# Mutating a nanobody against an archaeal EF-hand protein

The target was an EF-hand domain-containing protein from Archaea.

Target sequence: MANNSALEKLKNVMNDAGKSVEELFAEMDADGDGTINGPEFYKGVKKLVGEALTPDQISMIIAAFDTNGDNRIDVMELRNALA

Starting nanobody, numbered sequentially along the chain: EVQLVESGGGLVQAGGSLRLSCAASGSITSADDVGWYRQAPGKQRVVVASIFSDGHILYSNSVKGRFTISRDNAKNTVYLQMNSLKPEDTAVYYCWLNKSGRRDYWGQGTQVTVSS

A model of the two together, with the target as the first chain:
């Protein structure tokens, strides 16, 4: 995503807070196909880094990874982007 | 315990509109998340739209600009206005409520069928 500054902000905030990608996904209920839904991601980010990202920033990340248009996010794709 | 009952589904031609309603047997408060999911034949149930307790609204990319979620706290009711309907919107639509970030409640679903 050429304009995904929200993703870069999430990476920076997690790094500054000492939070790992594993900790972020621990708050999420991924199903058996390696995907999570947008609400699970939204709430997980809010729980992990709270006010450091705005709701719009979280939504921009979700939209960038919602490639099938069904508000499901491939965990491996997201994990790789946050690495 | 909360019961959710959806209504407003039916058969509609492509390009048409429907408004779904979801009535809750108990209070829906600002501490709760609400939303709509749908399940097409042979597919898993997926998110369509949600309103979070902080007031933020999230839509799936496939429905942005066409669907509008809203809620009426006085009536303990959640709505989904569906415009510019397409055959791929055909599914059973389920109302969803997450009480205070803890417990999920689901309605029994209402069928929406969009004919070409």
């Amino acid at each position: 995503m050429a304009n995904n500054s929200a993703l870069e902000k999430l990476k920076n905030v997690m790094n500054d807070a000492g939070k790992s990608v594993e900790e972020l996904f621990a708050e999420m209920d991924a199903d058996g196909d390696g995907t999570i839904n947008g609400p699970e991601f939204y709430k997980g980010v809010k729980k992990l880094v709270g006010e450091a990202l705005t709701p719009d920033q979280i939504s921009m990340i979700i939209a960038a990874f919602d490639t099938n248009g069904d508000n499901r996010i491939d965990v491996m794709e997201l994990r790789n982007a946050l690495a | 315990e909360v019961q959710l009952v959806e209504s407003g589904g039916g058969l509609v031609q492509a390009g048409g509109s429907l408004r779904l309603s979801c009535a809750a047997s108990g209070s829906i408060t600002s501490a709760d998340d609400v939303g709509w999911y749908r399940q097409a034949p042979g597919k898993q149930r997926v998110v369509v739209a949600s309103i979070f307790s902080d007031g933020h609204i999230l839509y799936s990319n496939s429905v942005k600009g066409r669907f509008t979620i809203s809620r009426d706290n006085a009536k303990n009711t959640v709505y989904l206005q569906m415009n510019s309907l397409k055959p791929e919107d055909t599914a059973v639509y389920y109302c969803w409520l997450n009480k205070s970030g803890r417990r999920d409640y689901w309605g029994q679903g209402t069928q929406v069928t969009v004919s070409s």

Every structure and binding outcome here was predicted from modeled complexes, and none was measured.

1. Incorporating L58I/N98E was predicted to reduce affinity sharply. In CDR2, L58 had rested on target G38, P39 and I62, while N98 in CDR3 grazed target K43. The variant had no reliable pose, so the contacts could not explain the loss, and the starting design stayed.

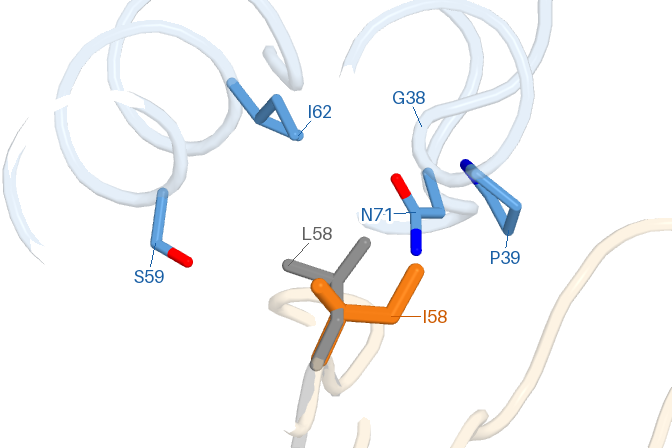
L58I is overlaid on the earlier pose near target G38, P39 and I62, with the old side chain gray, the new one orange and target residues blue. Only one of the repeated predictions is pictured each time, with dashes for its possible hydrogen bonds; only those that persist from model to model count as bonds in the text.

2. Next came D54F/H56M, whose predicted binding was far weaker than that of the best design so far. In CDR2, D54 had formed a salt bridge with target K46 and a hydrogen bond with target Y42, while H56 hydrogen-bonded to target S59. No dependable pose emerged, plausibly because hydrophobic side chains could not replace those polar links.

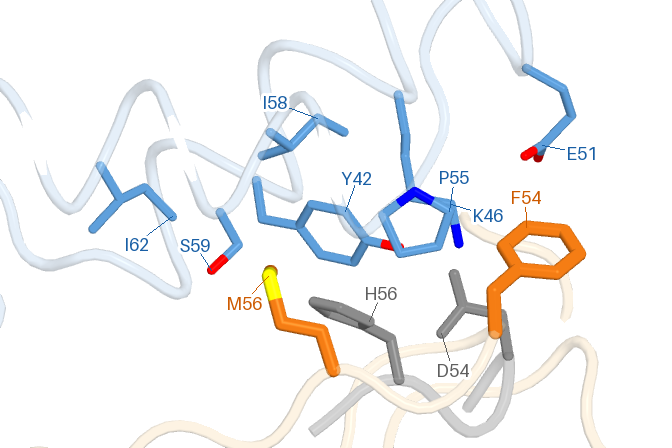
D54F/H56M is shown with target Y42, K46, P55 and S59.

3. Against the target, the F52L/D54F form was predicted to perform far worse than the best design so far. CDR2 residue F52 had lain against target P39, Y42 and K43. The new pose was uncertain, but leucine may have fitted that surface poorly, and target K46 had again lost its acidic partner.

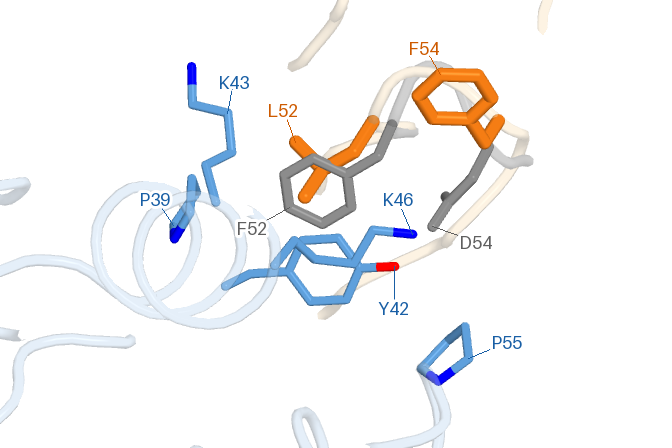
F52L/D54F is overlaid on the earlier pose beside target P39, Y42, K43 and K46.

4. Introducing D33E/L58Y/Y59S lowered predicted affinity and left the pose unresolved. D33 in CDR1 had formed a salt bridge with target K43, and Y59 in CDR2 had only brushed target N71. Glutamate kept the charge, but its extra length, or tyrosine's bulk at binder position 58, may have spoiled the fit.

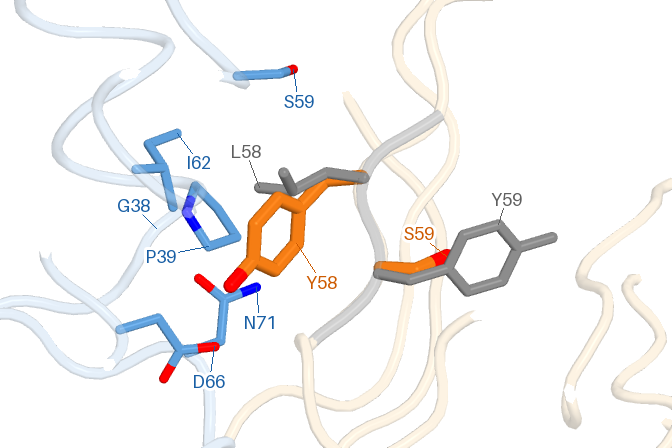
L58Y/Y59S is overlaid on the earlier pose near target P39, I62 and N71.

5. For T29S/N98D, predicted binding was weaker than that of the best design so far, still the starting nanobody. T29 in CDR1 had made no lasting contact. An acid at binder position 98 might have seemed a good match for nearby target K43, but no trustworthy pose supported that pairing or explained the loss.

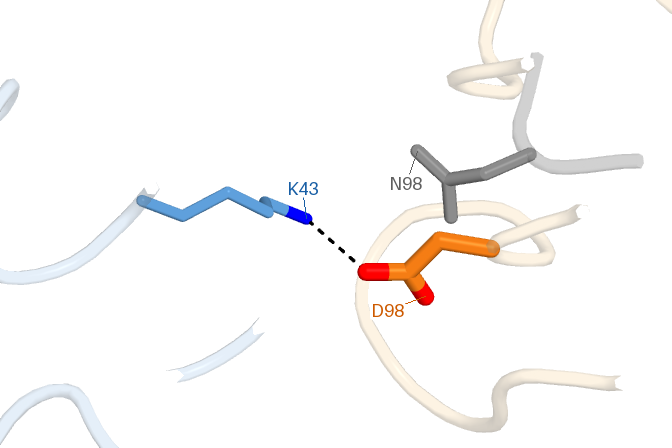
N98D is shown with target K43.

6. The F52M/S100N form was predicted to perform far better than the best design so far, and it was carried forward. Binder M52 touched target P39, Y42 and K43, just as phenylalanine had, while position 100 in CDR3 made no steady contact before or after. Nearby, binder H56 gained a hydrogen bond to the target's P55 backbone, and binder L58 traded target G38 for Y42 and S59. Flexible methionine may have let CDR2 settle more snugly, although neither mutation was tested alone.

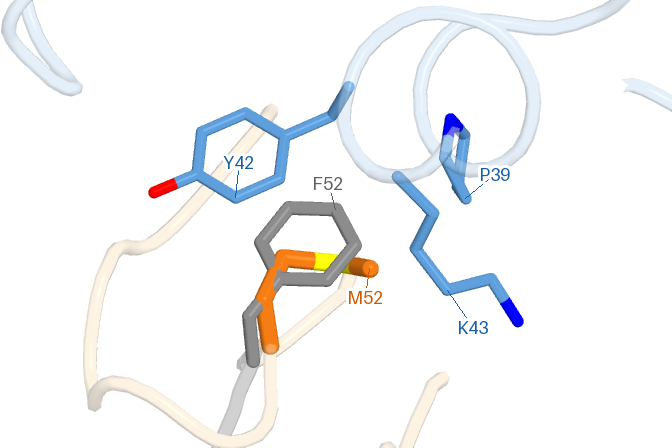
F52M is shown with target P39, Y42 and K43.

7. Incorporating M52F/H56F was predicted to reduce affinity greatly. Binder F52 kept methionine's partners, and F56 still lay against target Y42 and P55. But its ring could not make histidine's hydrogen bonds to target S59 and the P55 backbone, and framework S60 lost its bond to the target's G69 backbone. Packing alone seemed insufficient at position 56, though the reversion at 52 may also have mattered.

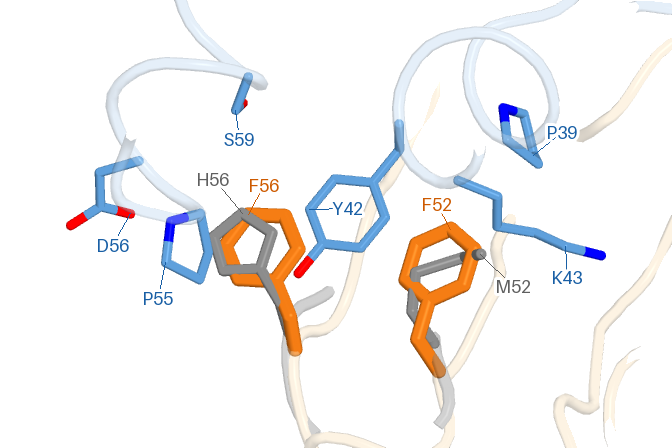
M52F/H56F is shown with target P39, Y42, P55 and S59.

8. This step assessed D33L/D54S/L58F, and its modeled binding was far weaker than that of the best design so far, with no settled pose. The mutations removed the acids that had paired with target K43 and K46, a likely cost. They also put a bulkier ring where leucine had fitted among target P39, Y42, S59 and I62.

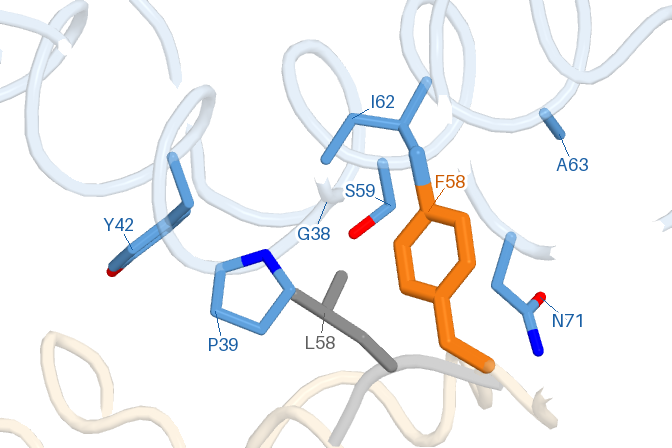
L58F is shown among target P39, Y42, S59, I62 and A63.

9. In the predictions, the L58F/W96Y form fared far worse than the best design so far and could not be placed reliably. W96 in CDR3 had only skimmed target P39. Phenylalanine may have crowded the site of binder L58, or losing tryptophan may have disturbed the nanobody's own packing.

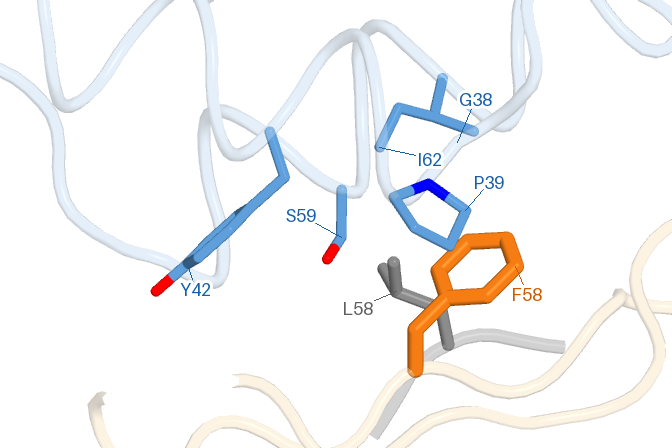
L58F is shown with target G38, P39, Y42 and I62.

10. Introducing L58Q/Y59K was predicted to reduce affinity. Binder Q58 kept contact with target Y42 but gave up P39, S59 and I62, while binder K59, like the tyrosine before it, hardly reached target N71. Framework N61 gained packing against target A63. Polar glutamine was probably a poor substitute for leucine on this largely hydrophobic patch.

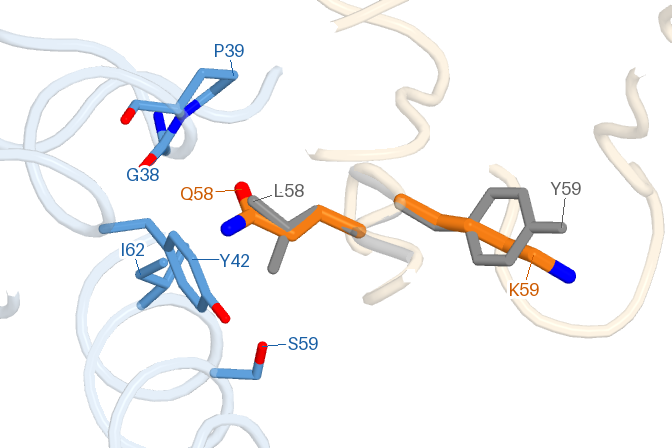
L58Q/Y59K is shown with target P39, Y42, S59 and I62.

11. With H56V/L58D, computed binding was far weaker than that of the best design so far. No clear pose was available, but chemistry suggested reasons. Valine could not supply histidine's hydrogen bonds to target P55 and S59, and aspartate would have brought a charge against target P39 and I62.

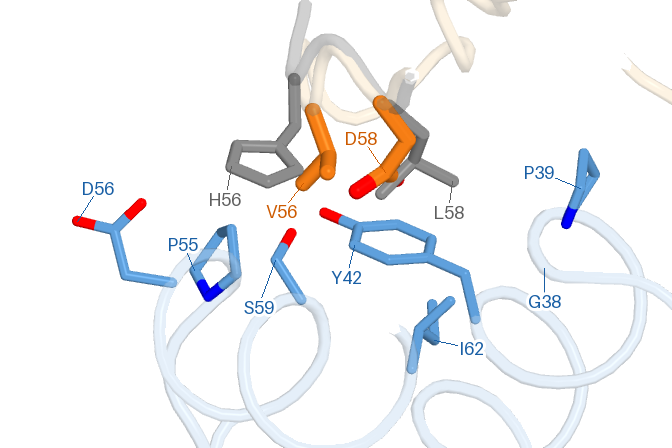
H56V/L58D is overlaid on the earlier pose near target P39, P55, S59 and I62.

12. Against the target, the T29S/M52F/N98D form was predicted to do far worse than the best design so far, and its pose was uncertain. It repeated the mutations of step 5 while removing the methionine beside target P39, Y42 and K43. The result was consistent with a preference for methionine, without isolating it.

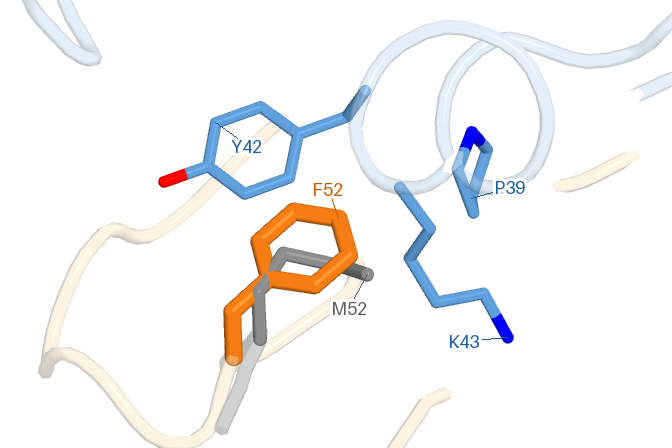
M52F is shown with target P39, Y42 and K43.

13. Incorporating D33K/L58K/W96P cut predicted affinity steeply and gave no credible pose. Binder K33 would have faced the like charge of target K43, and binder K58 would have carried a charge onto the hydrophobic patch. Proline may also have distorted the base of CDR3.

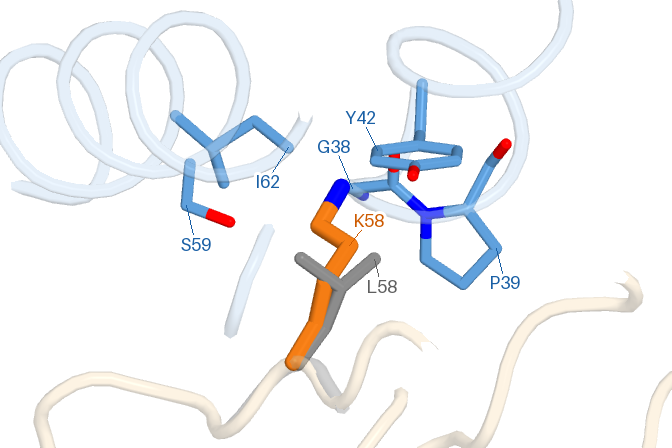
L58K is overlaid on the earlier pose near target P39, Y42 and I62.

14. For A31G/S50V/L58I, predicted binding was stronger than that of the best design so far, and these mutations were carried forward. In CDR2, S50 had scarcely reached target P39, whereas valine packed against it, a plausible hydrophobic gain. Binder I58 kept target P39 and Y42 but released S59 and I62, and position 31 in CDR1 still made no steady contact. Binder N98 gained a hydrogen bond to target K43, while binder H56 lost its packing on target D56. L58I had also featured in the loss at step 1, so the accompanying residues evidently mattered, and no single mutation could take the credit.

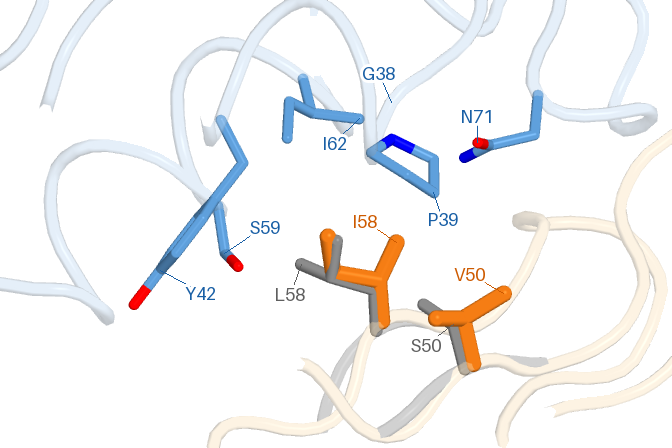
S50V/L58I is shown with target P39, Y42, S59 and I62.

15. The D33R/D54S/Y59K form was predicted to perform far worse than the best design so far, with no reliable pose. It removed the acids paired with target K43 and K46 and added positive charge. Lost salt bridges and repulsion between binder R33 and target K43 were likely causes.

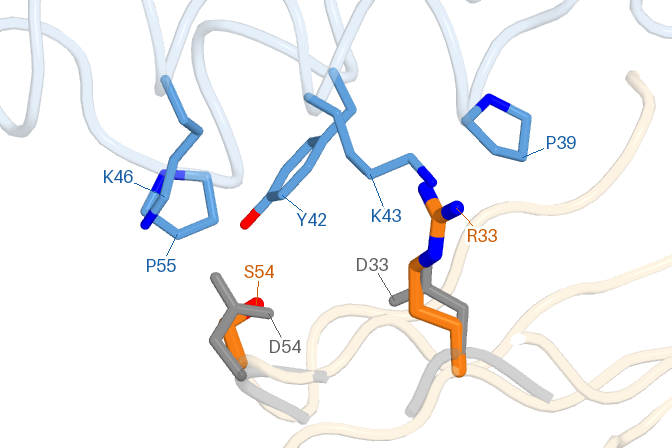
D33R/D54S is overlaid on the earlier pose beside target Y42, K43 and K46.

16. Introducing D54Q/H56F/I57A was predicted to reduce affinity greatly and left the pose undetermined. Glutamine lacked the charge to pair with target K46, and phenylalanine's ring could not replace the hydrogen bond to target S59, so both were plausible costs. I57 in CDR2 had only grazed target S59, leaving its role unclear.

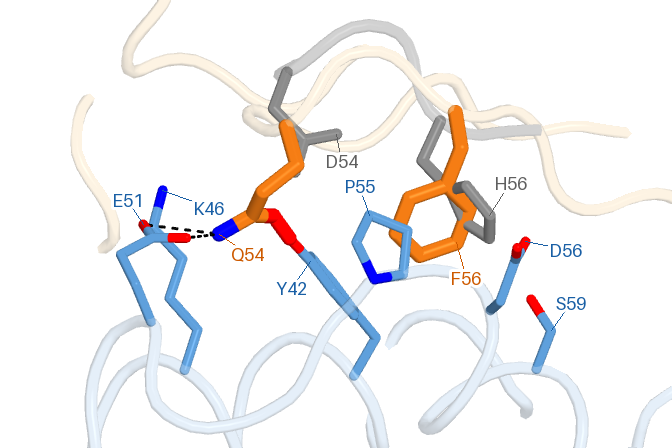
D54Q/H56F is shown with target Y42, K46, P55 and S59.

The best design overall came from step 14. It carried A31G/S50V/F52M/L58I/S100N and was predicted to bind far better than the start, with a confidently modeled interface.

Final sequence: EVQLVESGGGLVQAGGSLRLSCAASGSITSGDDVGWYRQAPGKQRVVVAVIMSDGHIIYSNSVKGRFTISRDNAKNTVYLQMNSLKPEDTAVYYCWLNKNGRRDYWGQGTQVTVSS

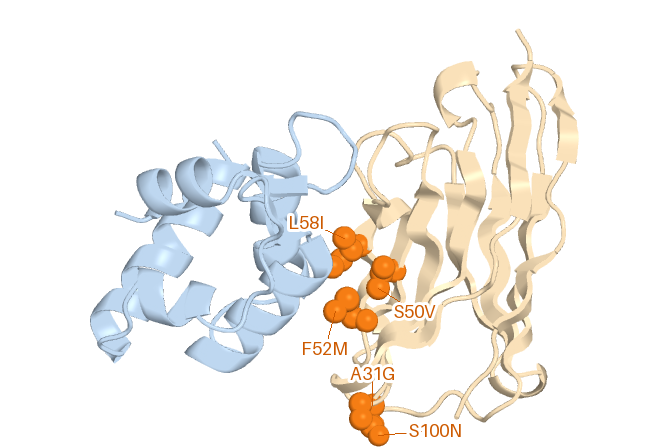
The whole final complex is shown with the target pale blue, the binder pale orange and the side chains that differ from the start as orange spheres.

So what did this target want from a binder? The predictions favored a hydrophobic center in CDR2: valine at 50 against target P39, with methionine at 52 and isoleucine or leucine at 58 against target P39 and Y42. Around it they favored polar partners, with binder D33 and N98 meeting target K43, binder D54 meeting target K46 and Y42, and binder H56 meeting target S59. Framework Y37, Q44, V46, V47, S60, N61 and S62 completed the interface, largely along the target's loops, but were never varied.

Because mutations always came in groups, these preferences remained inferences. On that footing, the predictions favored keeping the aspartates at binder positions 33 and 54, and avoiding a purely hydrophobic side chain at 56, an aromatic, polar or charged one at 58, and an acid at 98.